The target is the bacterial enzyme 3-deoxy-D-manno-octulosonate 8-phosphate phosphatase KdsC.

Target sequence: MEEKLKSIRWLILDVDGTMTDGGVYLNDHGMETKKFNIKDGAGILLARQAGIEPVILTGRESGCVRHRAKELGIRYVFQNVRDKKRFLLEFFERQGIQKEEAAYLGDDLNDLASMKLVGTAVCPRDAAKTVRNHCQYVLEARGGEGAVREFVEMILKERNVLQSCMEELWG

Starting minibinder sequence: GIDELMKDFLDEVESKAASQEDPEYASRYWEIENNFFRLVVAFKDAPDEKRREILEEAKKMYEELKASQ

Here is the predicted structure of the unmutated complex.
């Protein structure tokens, strides 16, 4: 278990229900907003500092996700992906990613097939029951309430680099 | 083929991104790269009669990338 965390170099992230609370916020003009968590933002910066590459993989399309990814320096952002498993197989081949190097943080049934492609599947506390039963870790945080941050801290603590990553980012 | 085009595309993205001092400008090329990769995946999943259309779109993206500053 702990040894798996040391091998992670790629963090695959679902958005809705993982980086957000799963709410779909629309106004009368059909404009969508999303609420991201500031703690997750810092978590993603910490992951990048430690050489862990975040990858956004979502079936939806949102300008909110594009803006958030840009703010956080996330290079790999894949929206409007209908077949996440097929896409991830091609991505792993392109990048030369081994199963053990990848973790997947997701919350719902459409993540299950993709979770089987990674060495470490993880979900927030409020993930679907079937997803919780599949994952190696069920986090204490709910989606959109610091789940990404919690998992990144687990990785960095296991590697004994949390403090040094913090110091390099924020002094 | 599509694999050769993808290699050329990625080399061009890396060259243009590396020439940027401002990380925000580099992220523009990341977006282009990500969209191109989605097109490559679509090509590999498509039936034969659709692959030529997708390949032509991919070539167009590559020419636009080369022309960009």
């Amino acid at each position: 278990m702990e040894e798996k965390l040391k091998s992670i170099r790629w963090l695959i992230l679902d958005v809705d229900g993982t980086m957000t609370d799963g709410g779909v916020y629309l106004n009368d003009h059909g404009m969508e907003t999303k609420k991201f968590n500031i703690k997750d933002g810092a978590g993603i910066l910490l992951a990048r500092q430690a050489g862990i590459e975040p990858v956004i993989l979502t079936g939806r399309e949102s300008g909110c996700v594009r803006h958030r990814a840009k703010e956080l320096g996330i290079r790999y952002v894949f929206q409007n992906v209908r077949d996440k498993k097929r896409f991830l197989l091609e991505f792993f081949e392109r990048q030369g990613i081994q199963k053990e190097e990848a973790a997947y943080l997701g919350d719902d049934l459409n993540d299950l097939a993709s979770m089987k492609l990674v060495g470490t599947a993880v979900c927030p506390r409020d993930a679907a029951k079937t997803v919780r039963n599949h994952c190696q870790y069920v986090l204490e945080a709910r989606g959109g309430e610091g789940a990404v941050r919690e998992f990144v801290e687990m990785i960095l603590k296991e590697r004994n680099v949390l403090q040094s990553c913090m110091e390099e980012l924020w002094g | 083929g599509i694999d050769e085009l993808m290699k050329d595309f990625l080399d061009e993205v890396e060259s243009k991104a590396a020439s940027q001092e401002d990380p925000e400008y580099a992220s523009r090329y990341w977006e282009i790269e990500n969209n191109f990769f989605r097109l490559v995946v679509a090509f590999k999943d498509a039936p034969d009669e659709k692959r030529r259309e997708i390949l032509e779109e991919a070539k167009k993206m590559y020419e636009e990338l080369k022309a960009s500053q």

All structures and effects on binding described here are computed predictions, not laboratory measurements.

Q: What is the expected affinity change for the binder's Glu24Lys variant?

A: None to speak of. Glu24, in helix 2, rests against the target's Lys70, whereas lysine finds no lasting partner, so that contact seems dispensable. The starting design remains the parent sequence, which is replaced only when a variant improves on it.

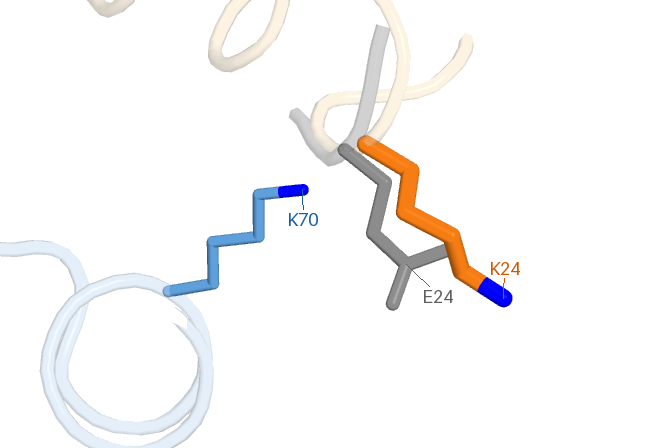
Glu24Lys beside target Lys70, with the old side chain gray, the new one orange and the target blue. Here and below, any dashes link polar atoms that lie close in one sampled model; the text goes by what most predictions agree on, which may be fewer bonds.

Q: Explain what Glu33His+Asn34His does to predicted binding.

A: It severely impairs it. In helix 2, Glu33 forms salt bridges with target Arg75 and Arg94, while Asn34 hydrogen-bonds to the target's Arg75 backbone and touches its Phe78. With the histidines, no reliable binding mode emerges. Their rings probably reproduce neither the charge nor the amide geometry.

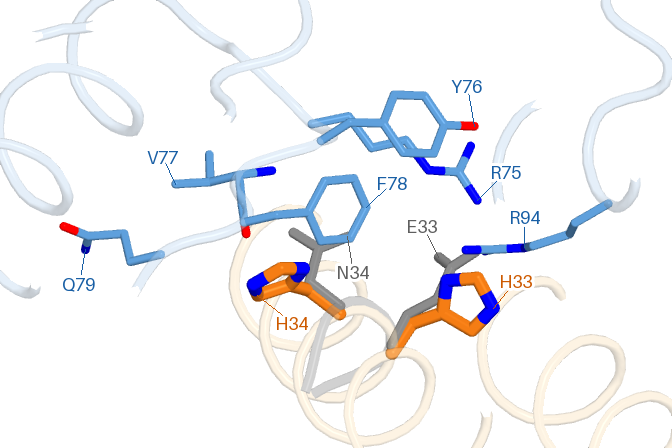
Glu33His+Asn34His overlaid on the parent's pose, near target Arg75, Phe78 and Arg94.

Q: Is Glu14Ser predicted to hurt binding?

A: No, predicted binding is essentially unchanged. Serine gives up helix 1's salt bridge to target Arg75, and binder Glu24 also slips off target Lys70. Neither contact appears to contribute much.

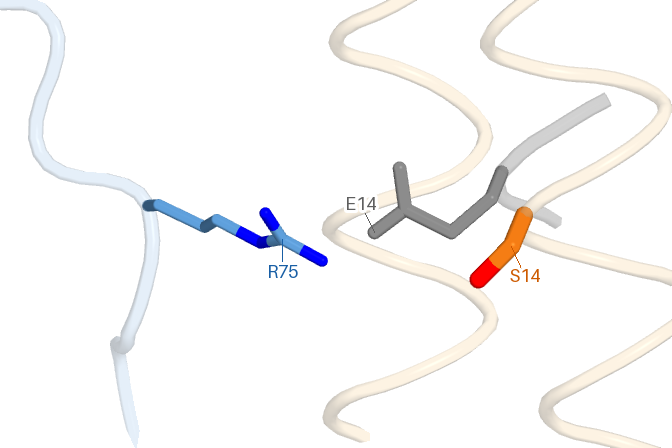
Glu14Ser beside target Arg75.

Q: Can you tell me how modelled binding shifts, if at all, with Glu14Tyr?

A: It shifts downward. Tyrosine cannot make the salt bridge to target Arg75, and the binder's placement becomes uncertain. Since serine drops the same bridge harmlessly, the bulky ring is the likelier problem.

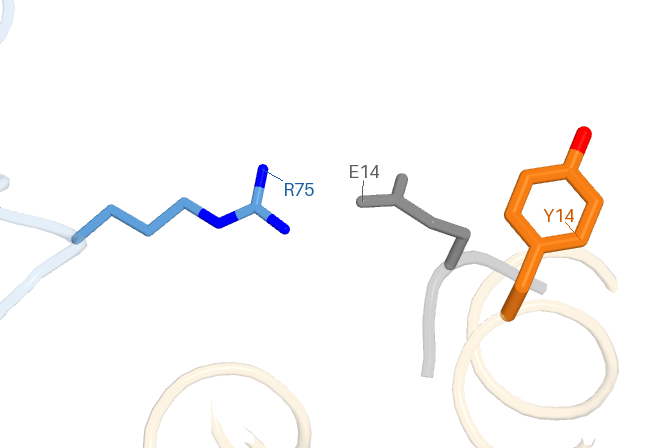
Glu14Tyr beside target Arg75.

Q: Explain briefly how Glu33Phe+Ala42Glu changes predicted binding.

A: It boosts it, and this variant becomes the parent sequence. Position 33 trades salt bridges with target Arg75 and Arg94 for packing against target Tyr76, while position 42 makes no stable contact before or after. Binder Trp30 moves from target Gly73 and Ile74 to Tyr76, binder Arg38 gains a hydrogen bond to the target's Asn80 backbone, and binder Glu14 loses its bridge. Aromatic packing plausibly explains the gain, though neither mutation is tested alone.

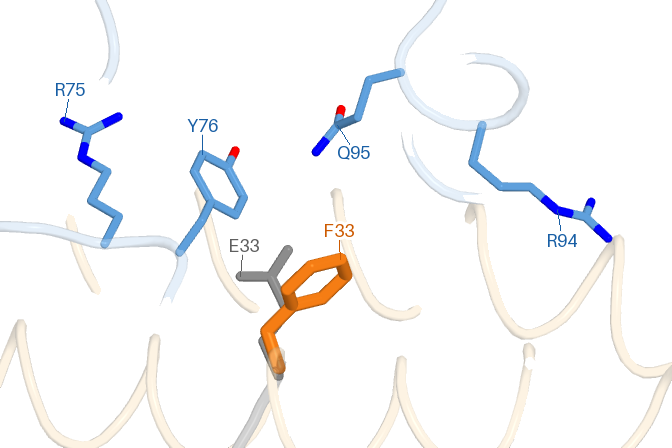
Glu33Phe among target Arg75, Tyr76, Arg94 and Gln95.

Q: Assess whether Asn34Arg+Arg38Tyr is likely to gain or lose affinity.

A: It is predicted to lose a great deal. In the parent sequence, Asn34 hydrogen-bonds to the target backbone at Arg75, and Arg38 does so at Gln79 and Asn80. The variant has no convincing docked position, perhaps because bonds to a backbone demand side chains of particular length and shape.

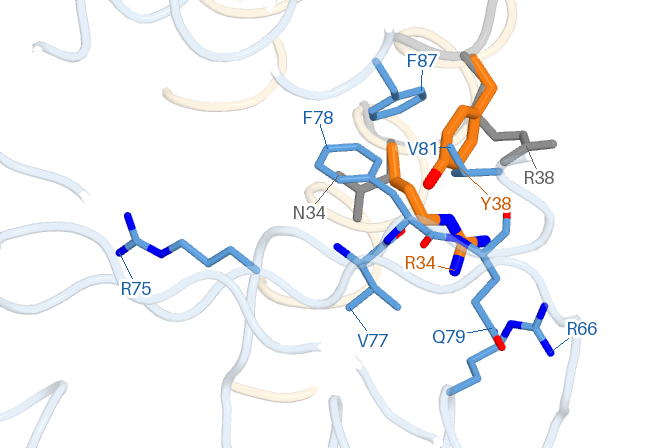
Asn34Arg+Arg38Tyr overlaid on the parent's pose, near target Arg75, Phe78, Gln79 and Phe87.

Q: What is the expected affinity change for Val41Ala+Lys44Glu?

A: A large decrease. Val41, in helix 2, sits against target Phe87 and Glu90, and Lys44, in the following loop, pairs with target Glu90 and Glu93. The variant cannot be placed reliably. Alanine may leave a gap, and glutamate would face like charges, so either could be responsible.

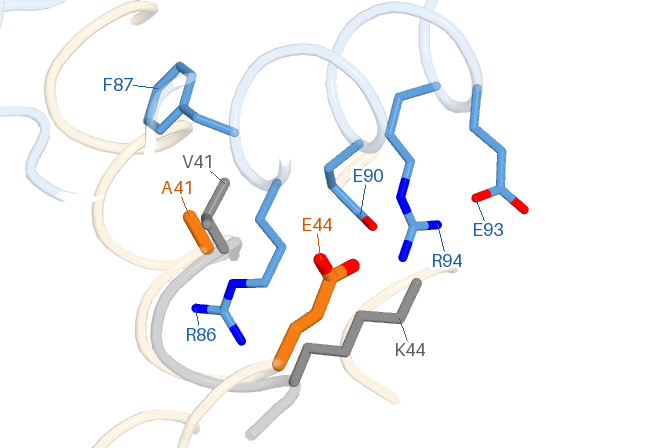
Val41Ala+Lys44Glu overlaid on the parent's pose, near target Phe87, Glu90 and Glu93.

Q: Explain what Trp30Met+Phe37Glu does to modelled binding.

A: It greatly impairs it. Along helix 2, Trp30 lies against target Arg75 and Tyr76, and Phe37 nestles among target Phe78, Phe87, Glu90, Phe91 and Arg94. Without these rings, the complex is poorly defined. Burying a charge in that largely aromatic patch is probably costly, although Met30 may contribute too.

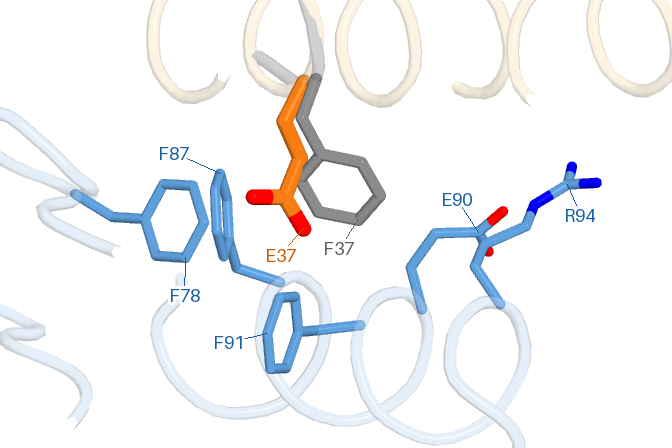
Phe37Glu overlaid on the parent's pose, near target Phe78, Phe87 and Phe91.

Q: Does Glu24Asp+Phe33Val hurt predicted binding?

A: Yes, badly. In the parent sequence, Glu24 now forms a salt bridge with target Lys70, and Phe33 meets target Tyr76. The variant finds no clear binding mode. Position 24 tolerates lysine in the starting design, so suspicion falls on valine, which is short and less suited to a helix.

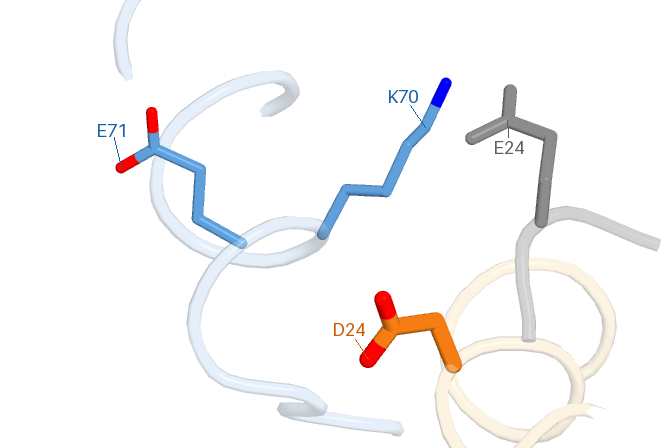
Glu24Asp overlaid on the parent's pose, near target Lys70 and Glu71.

Q: How does computed binding shift, if at all, with Asn34Pro?

A: It shifts sharply downward. Proline lacks the amide that bonds to the target's Arg75 backbone, and it may also distort the binder's helix 2. No dependable docking remains.

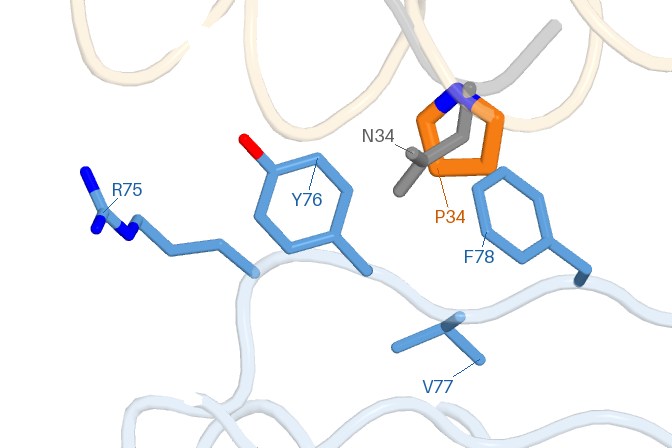
Asn34Pro beside target Arg75, Tyr76, Val77 and Phe78.

Q: Explain briefly how Glu24Asp+Phe37Tyr changes predicted binding.

A: It erodes it heavily. Aspartate keeps the charge that pairs with target Lys70 but shortens its reach, while tyrosine adds a hydroxyl to the ring lodged among target Phe78, Phe87 and Phe91. The binder no longer settles into a clear position. That pocket may have neither room nor a partner for the hydroxyl, though a cost from Asp24 cannot be excluded.

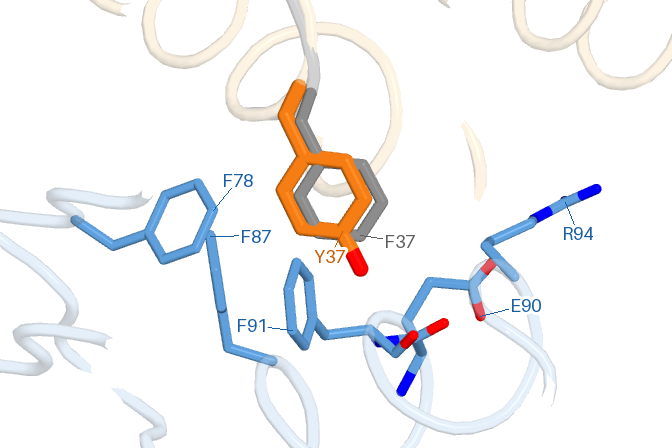
Phe37Tyr overlaid on the parent's pose, near target Phe78, Phe87 and Phe91.

Q: Assess whether Arg38Asp+Asp45Leu is likely to gain or lose affinity.

A: A large loss is predicted. Binder Arg38, in helix 2, reaches the target's Gln79 and Asn80 backbone and leans on its Phe87, while Asp45, in the binder's loop, pairs with target Arg86. Aspartate is short and cannot donate arginine's hydrogen bonds, and leucine lacks the charge for a salt bridge, so both mutations may contribute. The variant's position is left unresolved.

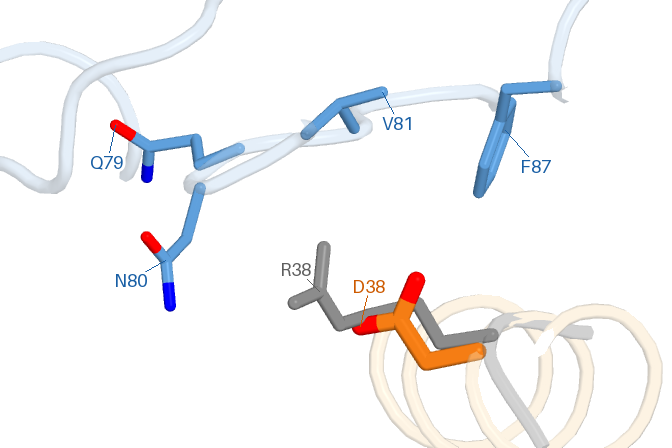
Arg38Asp overlaid on the parent's pose, near target Gln79, Asn80 and Phe87.

Q: What is the expected affinity change for Asn34Leu?

A: A large decrease. Leucine is close to asparagine in size and might still touch target Phe78, but its side chain cannot hydrogen-bond to the target's Arg75 backbone. No trustworthy complex results. Together with the histidine, arginine and proline variants, this suggests that position 34 needs a small, precisely placed polar group.

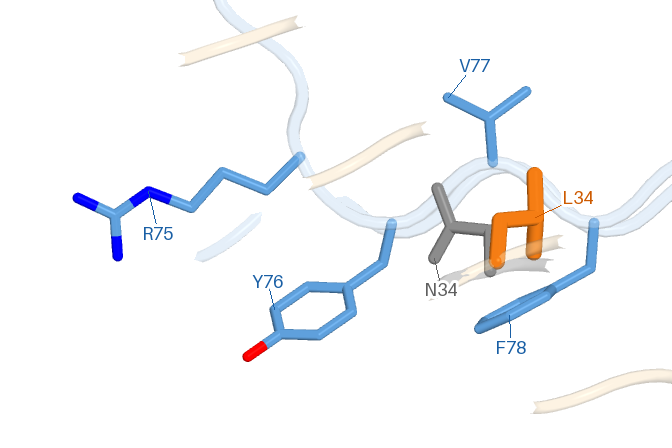
Asn34Leu overlaid on the parent's pose, near target Arg75, Tyr76, Val77 and Phe78.

Q: Explain what Glu24Gln+Val41Met does to predicted binding.

A: It impairs it. Gln24 loses the salt bridge and only grazes target Lys70, while Met41 keeps valine's partners, target Phe87 and Glu90. Binder Asn34 gains packing and a backbone hydrogen bond with target Val77, but binder Arg38 releases the target's Asn80 backbone, and binder Lys44 comes near the like-charged target Arg94. The longer methionine may nudge the helix out of place, though the two mutations are not separated.

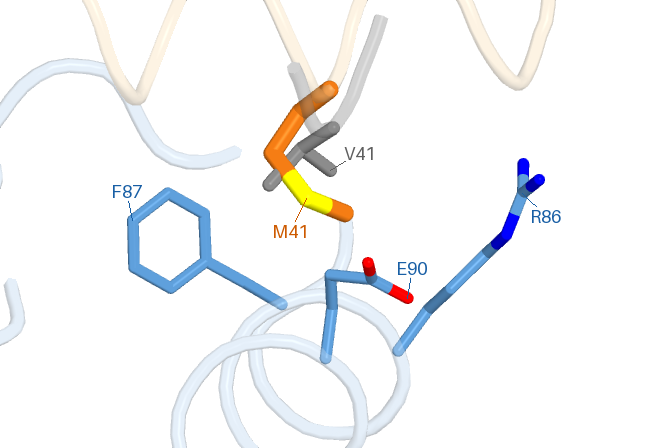
Val41Met beside target Arg86, Phe87 and Glu90.

Q: Does Trp30Phe hurt modelled binding?

A: No, it helps greatly, and this variant becomes the parent sequence. Phenylalanine lies against the same target residues as tryptophan, Arg75 and Tyr76, so the differences appear elsewhere. In the binder's helix 1, Leu10 gains packing and a backbone hydrogen bond with target Arg94, and Asp11 replaces Asp3 in a salt bridge to that arginine. Binder Glu24 stops packing against target Lys70, and binder Arg38 loses its bond to the target's Gln79 backbone. The smaller ring perhaps lets the binder seat itself better while preserving the aromatic contact.

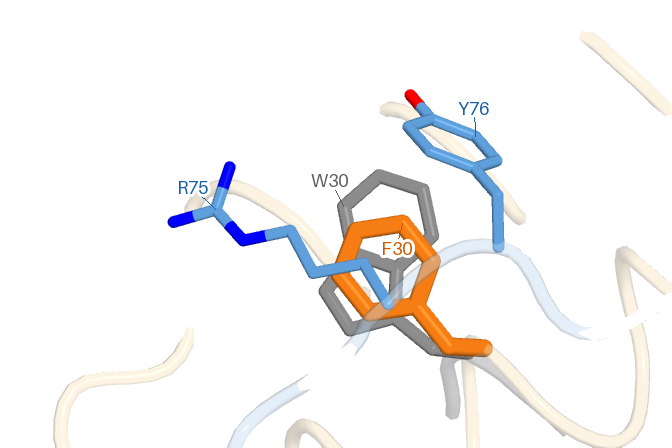
Trp30Phe beside target Arg75 and Tyr76.

Q: Can you tell me how predicted binding shifts, if at all, with Phe33Gln+Phe37Met?

A: It shifts far downward. In the parent sequence, Phe33 touches target Tyr76 and Arg94, and Phe37 fills the pocket lined by target Phe78, Phe87 and Phe91. With both rings gone, the docking is uncertain. Polar glutamine and flexible methionine probably cannot supply the same broad, rigid surfaces.

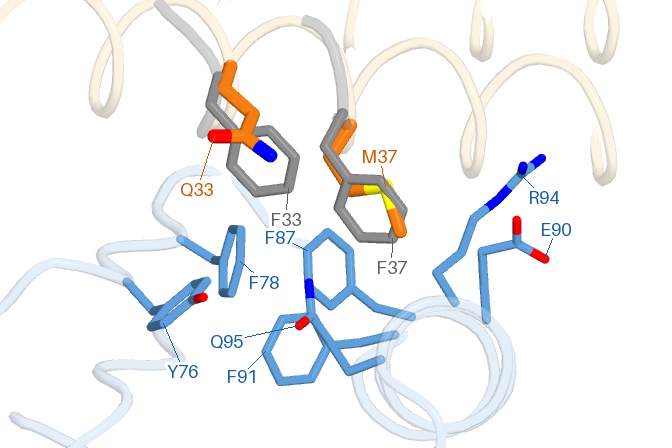
Phe33Gln+Phe37Met near target Tyr76, Phe78, Phe87, Phe91 and Arg94.

Q: Explain briefly how Phe43His+Tyr62Phe changes computed binding.

A: It boosts it strongly, and this variant becomes the parent sequence. Neither position 43, at the end of helix 2, nor position 62, in helix 3, keeps in touch with the target before or after. Binder Arg38 regains its hydrogen bond to the target's Gln79 backbone, but the contacts hardly explain so large a gain. One or both mutations may improve how the binder's own helices fit together.

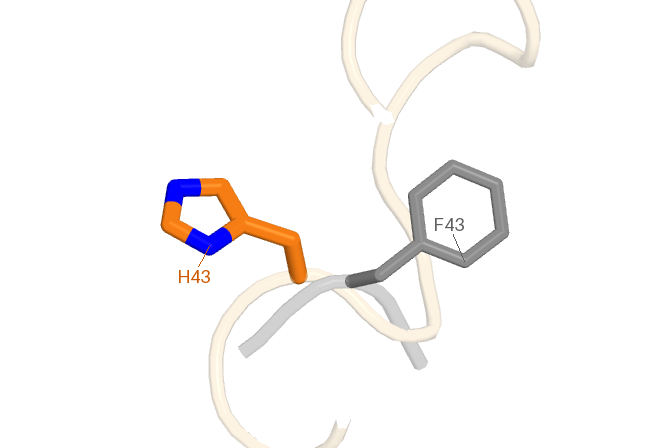
Phe43His, with no target residue near enough to be drawn.

Q: Assess whether Glu24Met+Glu42Thr is likely to gain or lose affinity.

A: Likely neither; predicted affinity holds, and the parent sequence stays. Met24 gives up the salt bridge and merely brushes target Lys70, while Thr42 drops a faint contact with target Arg82. Binder Arg38 again loses its bond to the target's Gln79 backbone. Both mutated positions seem peripheral, where charge pairs exposed to water often add little.

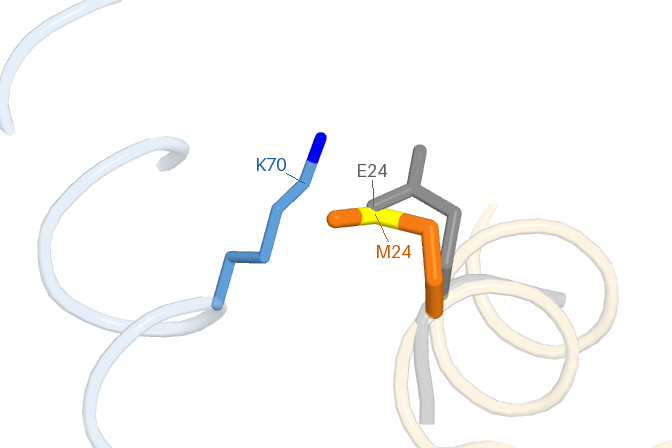
Glu24Met beside target Lys70.

Q: What is the expected affinity change for Leu10Trp?

A: A decrease. In helix 1, tryptophan keeps the backbone hydrogen bond to target Arg94 and adds packing against it, so the contacts do not account for the loss. As with tyrosine at position 14, a bulky ring on this helix may disturb the overall fit.

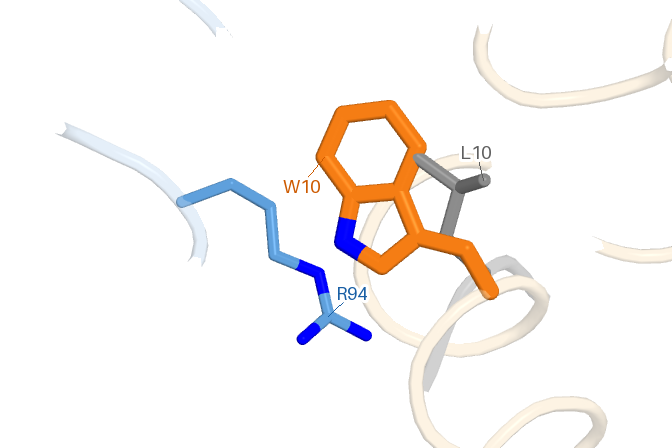
Leu10Trp beside target Arg94.

The best design overall carries Trp30Phe+Glu33Phe+Ala42Glu+Phe43His+Tyr62Phe. It is predicted to bind far better than the starting design, with a confidently modelled interface.

Final sequence: GIDELMKDFLDEVESKAASQEDPEYASRYFEIFNNFFRLVVEHKDAPDEKRREILEEAKKMFEELKASQ

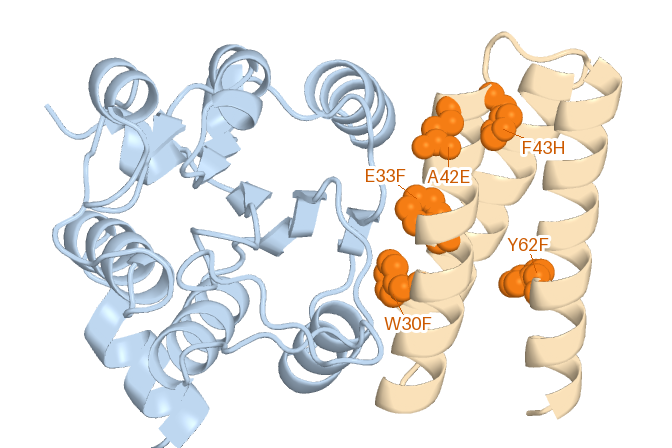
The final complex, with the target pale blue, the binder pale orange and the side chains that differ from the start as orange spheres.

The predictions favor a binder that presents one face of helix 2 to the target's strand at Tyr76 to Gln79 and its helix at Arg86 to Gln95. They prefer phenylalanine at binder positions 30 and 33, against target Tyr76, and at position 37, among target Phe78, Phe87 and Phe91. Beside these rings, they favor binder Asn34 and Arg38 for hydrogen bonds to the target backbone, and a compact Val41 against target Phe87. In the loop, binder Lys44 and Asp45 complement target Glu90 and Arg86, while helix 1 engages target Arg94. The evidence is clearest for positions 30 and 34, which are mutated singly.

Binder positions 24 and 42 appear more forgiving, and positions away from the interface, such as 43 and 62, are worth exploring. The predictions argue against replacing Asn34, adding polarity at 37, removing the rings at 33 and 37, resizing Val41, reversing the charge at 38 or 44, and placing bulky aromatics at 10 or 14.